Scientist: The target is the N-terminal domain of an IS110-like transposase from Fervidobacterium thailandense, and the binder is an antibody Fv.

Target: MLFVGVDISTTKFDVAVINQQFKFITSKSFPFNSDGFSEFITFLKKFNEPLTIAMEASGSFTLNLFEFLNEHNFNVFILHPSSLFRQKAFHPKIKN

Starting Fv: VH: EVQLVESGGGLMRPGGSLKLSCAASGFIVGNAHMSWVRQTPEKRLEWVAYISPYEGETYYADTEKGRFTISRDNAKNTLYLQLSSLKIEDTAMYYCVRIKRFFREFKYWGQGTSVTVSS VL: DIKMTQSPSSMYASLGERVTFTCKASQDVSDILSWFQQRPGKSPKTLIYRAEFLDDGVPSRFSGSGSGQDYSLTISSLEYEDMGVYFCLQLKSAPLTFGGGTKLELK

Predicted structure:
């Protein structure tokens, strides 16, 4: 299983891929538009492991990408933003 | 394109107060992990303060000892650092920084604004 | 607090040389370490994050390595635009702490 963290800006989003040992695997940036969303799906399909995708709440920007990923049957979660200095904020664990 | 532009620095005497600004574009400051970092005249970099997205939890370096306040105004998309009870050792270039949480990276730095405290 | 110690504090090197800077942490930082370049008169610029990954647009002559407490930044073939000061930063735990910097000057 790989963890995929998404950092959203107004014109692009940045993606980090981290393994279960919290080792950083790779990253890539995509434009925040339909082309970038399609490129992101292609990027995700290159991995031969189950993916868990997490992004911090960022209003309508987050919802747009969240809905797109759900429509393509990815396991995606919106996290409540928290400080970097809380114990869990430094370890990207998926909460449920 | 992400940009951070600091302003509000100046020449101050000890005990004075000053409010620094960091105008942001290319992202919503209230949705970001933001920090202030300063560089002393000896060129040492020091972390000063941090504010979390949305809830706005704040953390400060021990050297500030309650004299500085980080805040933001989402309507103006601007980050602030209120400096109070200034000391000569607060003389530095102050930088605004955006942190990418999942990358653990100080990704975007502003150009800095200079604060000089002298008697 | 995690203390970050950089060495050397300064060095002179010639164009085309391979140079290596070191950064030692007082305790394990689990590869959550960044390297920055500061050219004269400019703000710091991120080179490396998570010990080994190049930030966007950083030339491939830069590389980061290390683990645990011991980290290195290498420039494989020095170019004139590489003059400046190089800093490491740990982002594992608050307070966030920088190394003292390594000043690189061309001969």
């Amino acid at each position: 299983m790989l963890f995929v963290g998404v950092d959203i800006s107004t014109t692009k989003f940045d993606v980090a891929v981290i393994n279960q040992q919290f080792k950083f695997i790779t990253s890539k940036s995509f434009p925040f538009n339909s082309d970038g969303f399609s490129e992101f799906i292609t990027f995700l399909k290159k991995f031969n492991e189950p993916l868990t995708i997490a992004m911090e709440a960022s209003g309508s920007f987050t919802l747009n990408l969240f809905e797109f990923l759900n429509e393509h049957n990815f396991n995606v979660f919106i996290l409540h933003p928290s400080s970097l200095f809380r114990q869990k904020a430094f370890h990207p664990k998926i909460k449920n | 394109e992400v940009q951070l532009v600091e302003s509000g620095g100046g020449l101050m005497r000890p005990g004075g107060s000053l409010k620094l600004s960091c105008a942001a574009s290319g992202f919503i400051v209230g949705n970001a992990h933001m920090s202030w970092v300063r560089q002393t005249p000896e060129k040492r970099l020091e972390w000063v303060a941090y504010i979390s997205p949305y809830e706005g939890e704040t953390y400060y370096a021990d050297t500030e000892k309650g004299r500085f306040t980080i805040s933001r105004d989402n309507a103006k998309n601007t980050l602030y650092l209120q400096l109070s009870s200034l000391k000569i050792e607060d003389t530095a270039m102050y930088y605004c920084v955006r942190i990418k949480r999942f990358f653990r990276e100080f990704k975007y730095w502003g150009q800095g604004t200079s604060v000089t405290v002298s008697s | 607090d995690i203390k970050m110690t950089q060495s050397p504090s300064s060095m002179y090197a010639s164009l085309g040389e391979r140079v290596t800077f070191t950064c030692k942490a007082s305790q394990d930082v689990s590869d959550i370490l960044s390297w920055f370049q500061q050219r004269p008169g400019k703000s710091p610029k991120t080179l490396i994050y998570r010990a080994e990954f190049l930030d966007d647009g950083v030339p491939s002559r830069f590389s980061g390595s290390g683990s645990g407490q011991d980290y290195s930044l290498t420039i494989s073939s020095l170019e004139y635009e590489d003059m400046g000061v190089y800093f490491c930063l740990q982002l594992k735990s608050a307070p966030l702490t920088f190394g003292g910097g390594t000043k690189l000057e061309l001969k």

Where does it sit?

Colleague: Across several strands and neighbouring loops. All structures and binding effects here are computed, not measured. HC and LC denote the antibody's heavy and light chains, each numbered sequentially.

Scientist: HC Gly26 hydrogen-bonds through its backbone to target Thr10. Does Gly26Asn bring about stronger predicted binding?

Colleague: No, it roughly matches the parent sequence, our best so far, which stays. The same bonds persist, and the side chain adds no contact.

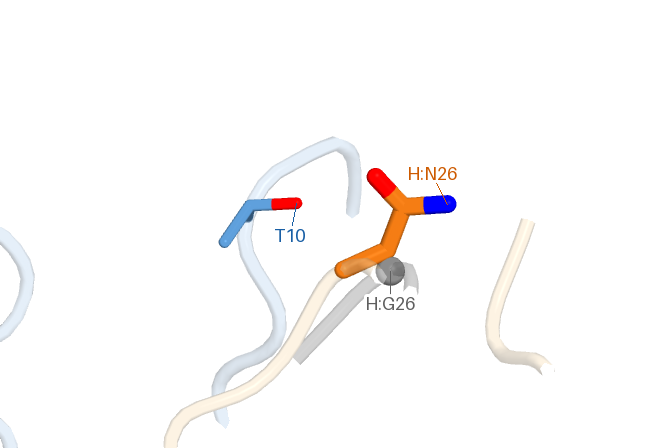
HC Gly26Asn beside target Thr10, with the old residue gray, the new orange and the target blue. Dashes in these pictures mark polar contacts in a single prediction; some don't hold up in repeat predictions, and the text doesn't count them.

Scientist: HC Tyr50 contacts target Ser83, Leu84 and Phe85, hydrogen-bonding to Leu84's backbone; LC Phe53 rests on target Phe24 and Ile25. How's predicted binding affected by HC Tyr50Phe/LC Phe53Leu?

Colleague: Very negatively, and no reliable pose emerges. Losing the tyrosine hydroxyl or the LC ring could be responsible.

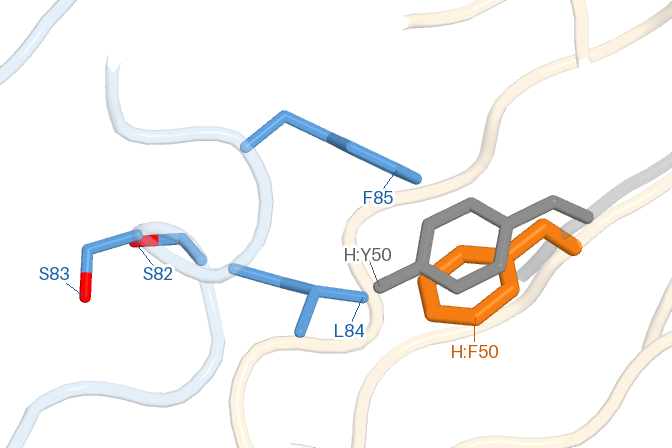
HC Tyr50Phe with target Ser82 through Phe85.

Scientist: HC Asn31 touches target Ser58, HC Phe102 touches Gly5 and Val6, and LC Tyr49 contacts Phe24 and hydrogen-bonds to Ser27. Would HC Asn31His/HC Phe102Leu/LC Tyr49Trp be preferred?

Colleague: No, the parent sequence is predicted to bind better. The mutant's placement is uncertain, so contacts cannot explain why.

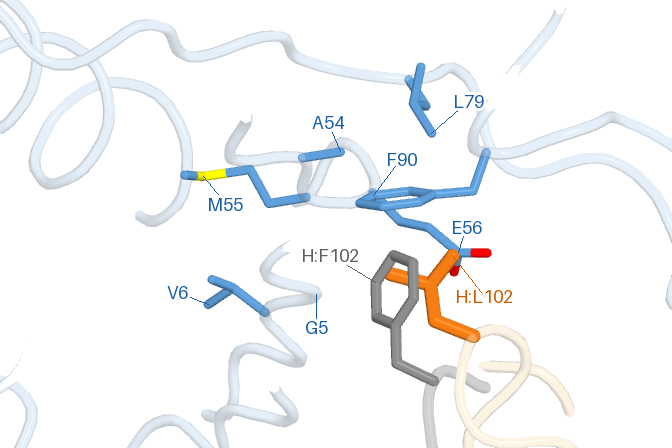
HC Phe102Leu near target Gly5, Val6 and Glu56.

Scientist: HC Asn31 meets target Ser58, and LC Leu96 meets Phe85. Does HC Asn31Asp/LC Leu96Pro bind less well?

Colleague: No, it's predicted to bind better and becomes the parent sequence. Both residues keep their partners, while HC Glu57 loses packing against target Ser83. The contacts leave the gain unexplained.

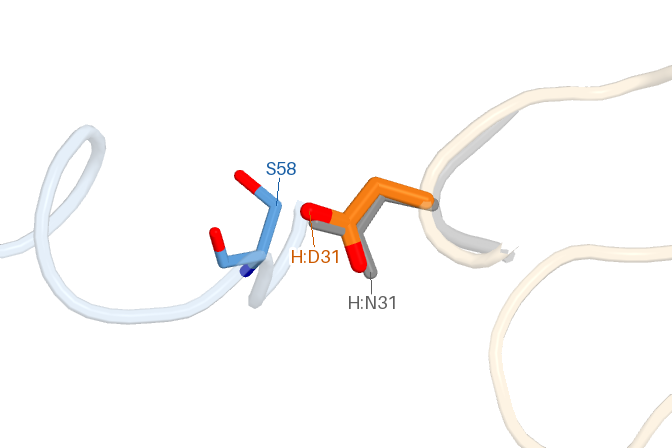
HC Asn31Asp beside target Ser58.

Scientist: HC Lys100 lies against target Asp7 and forms a salt bridge with Asp14. Does Lys100Arg strengthen binding?

Colleague: Yes, in the prediction, so it carries forward. Arginine keeps the bridge despite approaching positively charged target Lys12, and HC Arg101 gains a backbone hydrogen bond to Asp7. The broader charged group may suit this acidic patch.

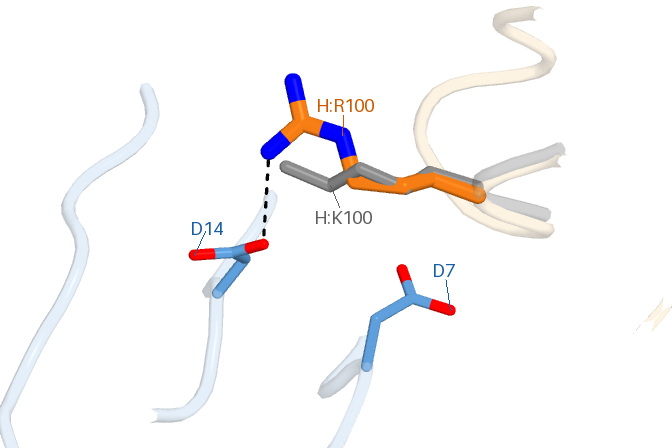
HC Lys100Arg with target Asp7 and Asp14.

Scientist: HC Tyr54 touches target Ala57 and Pro81, hydrogen-bonding to the Ala57 and Ser58 backbone. HC Arg101 pairs with Glu56 and contacts Asp7 and Leu84. How's binding affected by Tyr54Gly/Arg101Lys?

Colleague: Positively, by prediction; both are kept. Gly54 only grazes Pro81, and a few contacts elsewhere disappear. Lys101 preserves arginine's contacts and adds a hydrogen bond to target Ser82. Lysine may fit better, though neither substitution is isolated.

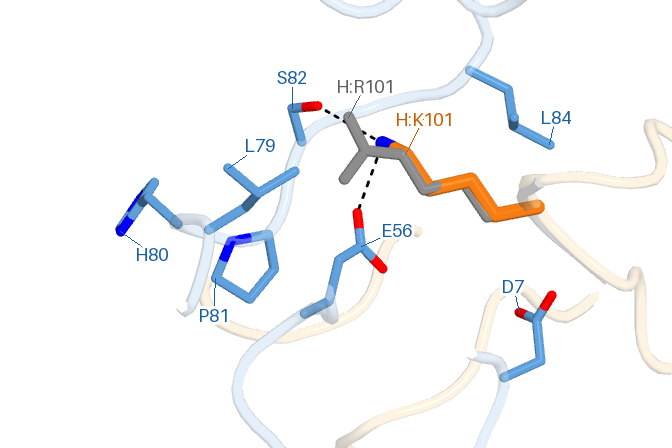
HC Arg101Lys among target Asp7, Glu56, Ser82 and Leu84.

Scientist: HC Asp31 now hydrogen-bonds to target Ser58, while LC Asp56 brushes Lys12 and Ser29. Would HC Asp31Gly/LC Asp56Phe be preferred?

Colleague: No, neither sequence is clearly ahead in predicted binding, so the parent stays. Gly31 hardly reaches Ser58, and Phe56 finds no stable partner. Both aspartates seem dispensable.

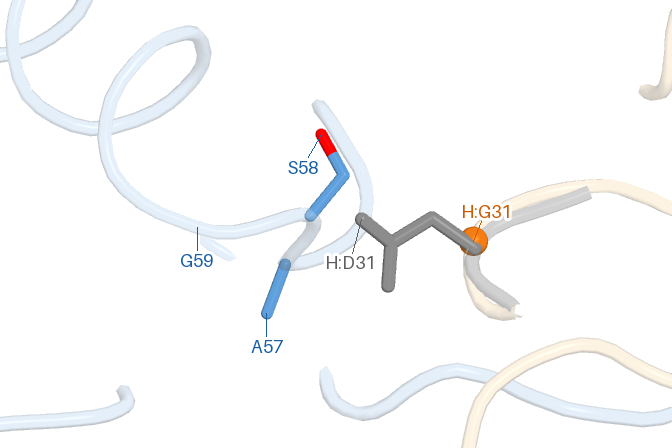
HC Asp31Gly beside target Ala57, Ser58 and Gly59.

Scientist: HC Gly26 bonds to target Thr10, HC Phe27 skims Ser9 and Thr10, and HC Arg98 hydrogen-bonds to Ser9 and Ile8's backbone. Does Gly26Asn/Phe27Leu/Arg98Gly bind less well?

Colleague: No, it's predicted to bind better, and all three carry forward. Asn26 adds a hydrogen bond to Thr10 and touches Thr11; Leu27 remains peripheral, and Gly98 loses contact. HC Ile28 gains packing on Thr10, and HC Phe102 on Asp7. Since Gly26Asn alone made little difference earlier, the other changes may let its loop settle closer.

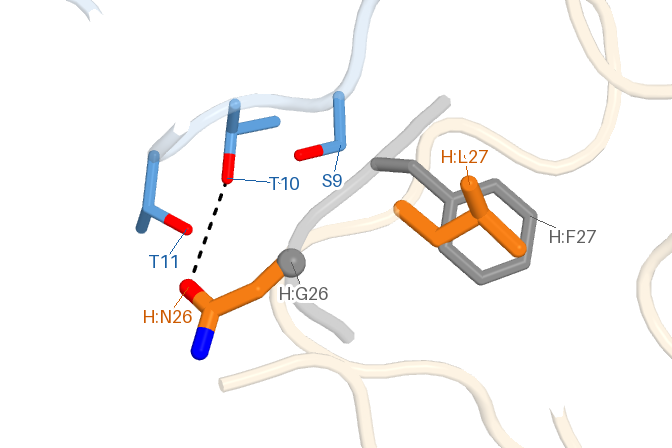
HC Gly26Asn and Phe27Leu with target Ser9, Thr10 and Thr11.

Scientist: HC Asn26 holds target Thr10 and Thr11, and LC Phe53 covers Phe24 and Ile25. Does HC Asn26Tyr/LC Phe53Arg strengthen binding?

Colleague: No, predicted binding weakens. Tyr26 keeps the backbone bonds but lacks asparagine's extra one. Arg53 trades Ile25 for Thr26 and a hydrogen bond to Ser27, retaining Phe24. Either the missing bond or poorer hydrophobic packing might account for it.

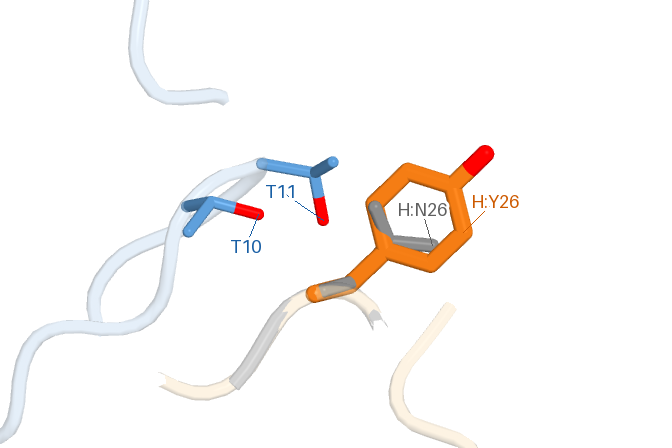
HC Asn26Tyr beside target Thr10 and Thr11.

Scientist: HC Ile99 touches target Leu84, and HC Phe102 lies along Gly5 through Asp7. How's predicted binding affected by Ile99Asn/Phe102Leu?

Colleague: Very negatively, with no dependable pose. Asparagine puts a polar group where there was hydrophobic contact, and leucine removes a ring. Both mutants containing Phe102Leu fare worse, suggesting the ring matters without proving it.

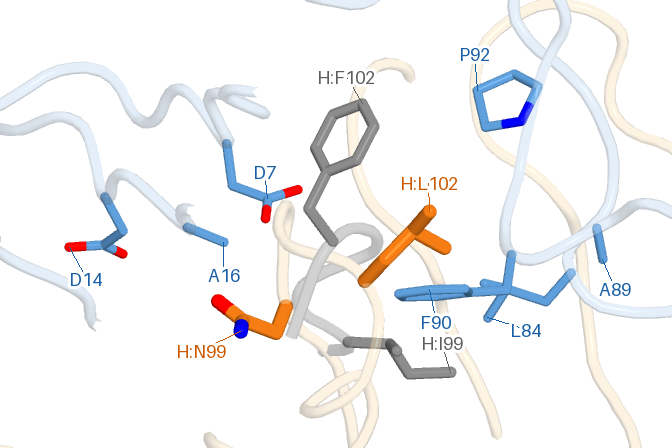
HC Ile99Asn and Phe102Leu overlaid on the parent's pose, near target Asp7, Leu84 and Phe90.

Scientist: HC Leu27 skims target Ser9 and Thr10, while HC Arg100 bridges to Asp14. Would Leu27Phe/Arg100Gln be preferred?

Colleague: No, the parent sequence is predicted to bind far better. Gln100 hydrogen-bonds to Asp14 but offers no charge. Phe27 only brushes Thr10, and HC Asn26 loses two bonds there. The lost salt bridge is a plausible cause, as is the disturbed loop.

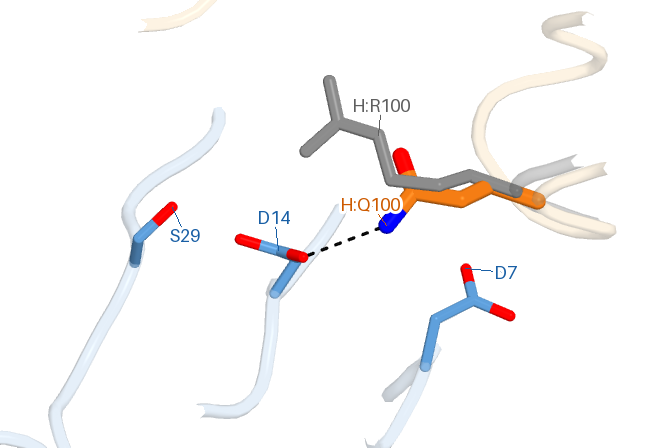
HC Arg100Gln with target Asp7, Asp14 and Ser29.

Scientist: HC Ile99 meets target Leu84, and HC Tyr108 hydrogen-bonds to Lys12. Does Ile99Trp/Tyr108Glu bind less well?

Colleague: Yes, much less well in the prediction. Trp99 reaches both Leu84 and Phe85, but Glu108 forms no lasting contact, despite Lys12's opposite charge. HC Asn26 also loses a bond to Thr10. Tryptophan may be too bulky, or glutamate too short.

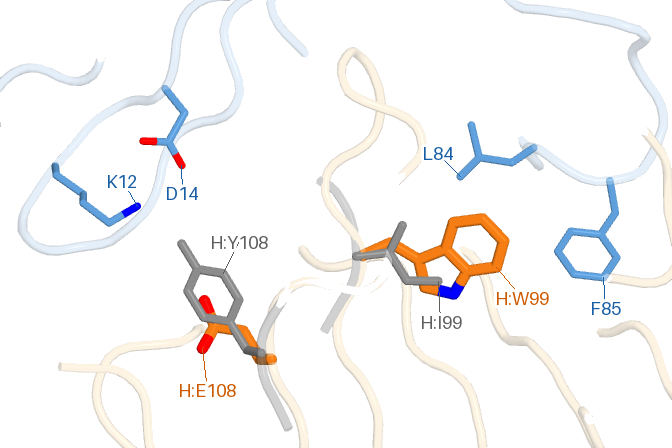
HC Ile99Trp and Tyr108Glu with target Lys12, Asp14, Leu84 and Phe85.

Scientist: HC Lys101 engages target Asp7, Glu56, Ser82 and Leu84; LC Arg50 rests on Phe24. Does HC Lys101Thr/LC Arg50Val strengthen binding?

Colleague: No, predicted binding weakens sharply. Val50 still touches Phe24. Thr101 keeps the Asp7 backbone bond and touches Glu56, but loses the salt bridge, Ser82 and Leu84. HC Arg104 picks up Leu84, while HC Asn26 loses two Thr10 bonds. Threonine probably lacks the necessary reach and charge.

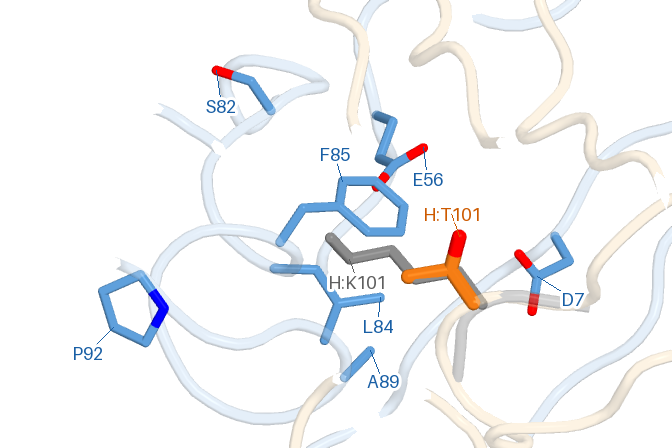
HC Lys101Thr among target Asp7, Glu56, Ser82 and Leu84.

Scientist: HC Phe103 covers target Asp14, Val15, Ala16, Phe24 and Ser27; LC Pro96 touches Phe85. How's predicted binding affected by HC Phe103Tyr/LC Pro96Leu?

Colleague: Negatively. Tyr103 gains a hydrogen bond to Val15's backbone but loses Phe24, and Leu96 still touches Phe85. The hydroxyl may displace the ring, although undoing the proline could also contribute.

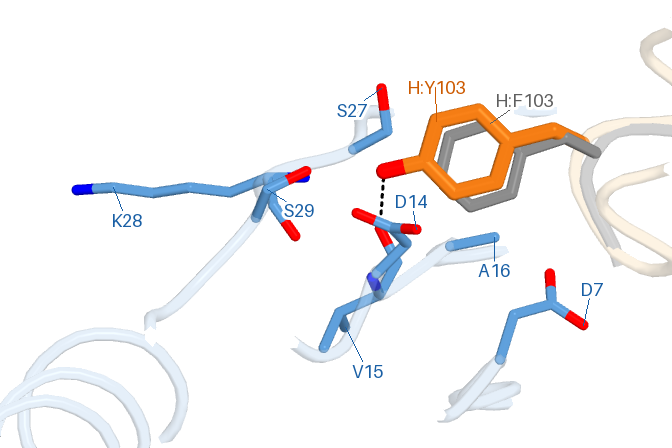
HC Phe103Tyr near target Asp14, Val15, Ala16 and Ser27.

Scientist: HC Leu27 lightly contacts target Ser9 and Thr10, and HC Lys101 bonds to Asp7, Glu56 and Ser82. Would Leu27Glu/Lys101Tyr be preferred?

Colleague: No, the parent sequence is predicted to bind better. Glu27 gains a backbone bond to Thr10, while HC Asn26 loses two bonds there and its Thr11 contact. Tyr101 packs against Glu56, Ser82, Leu84 and Ala89 without a salt bridge. Extra packing apparently cannot replace the charge, though Glu27 may share the blame.

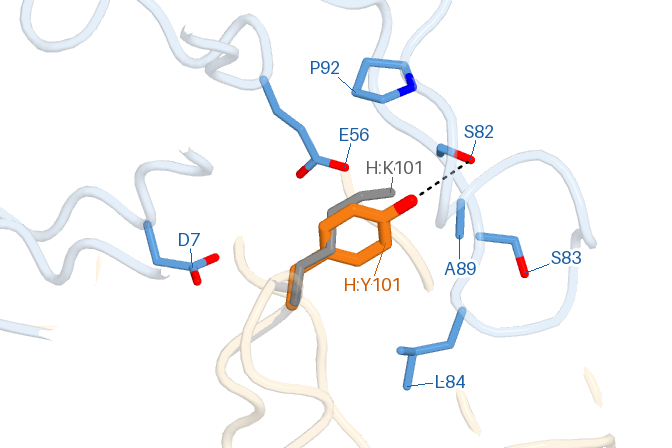
HC Lys101Tyr among target Glu56, Ser82, Leu84 and Ala89.

Scientist: Which design comes out best overall?

Colleague: The one carrying HC Gly26Asn/Phe27Leu/Asn31Asp/Tyr54Gly/Arg98Gly/Lys100Arg/Arg101Lys and LC Leu96Pro. It's predicted to bind far better than the start, with a confidently modelled interface.

Final Fv: VH: EVQLVESGGGLMRPGGSLKLSCAASNLIVGDAHMSWVRQTPEKRLEWVAYISPGEGETYYADTEKGRFTISRDNAKNTLYLQLSSLKIEDTAMYYCVGIRKFFREFKYWGQGTSVTVSS VL: DIKMTQSPSSMYASLGERVTFTCKASQDVSDILSWFQQRPGKSPKTLIYRAEFLDDGVPSRFSGSGSGQDYSLTISSLEYEDMGVYFCLQLKSAPPTFGGGTKLELK

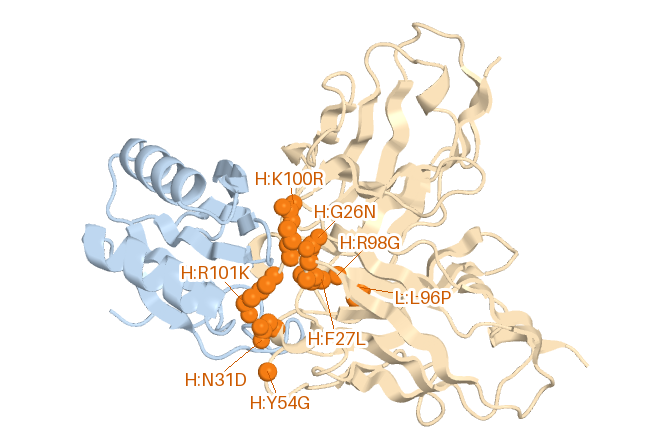
The final complex, target pale blue and binder pale orange, with changed side chains as orange spheres.

Scientist: What does this target want from a binder?

Colleague: The predictions favor two positive charges in the third HC loop: Arg100 facing target Asp14, and Lys101 facing Glu56 and Ser82. Beside them, they favor aromatic HC Phe102 and Phe103 against the strands, and moderately sized, hydrophobic HC Ile99 against target Leu84.

Around that core, the favored design has HC Tyr50 and LC Pro96 at target Phe85, LC Tyr49 and Phe53 at Phe24, HC Tyr108 at Lys12, and polar HC Asn26 at Thr10. Side chains at HC 31, 54 and 98 appear expendable.

The predictions argue against neutralizing either charge, shrinking the core rings, or trading hydrophobic contact for an extra hydrogen bond. Most substitutions come in groups, however, so these individual preferences remain inferences.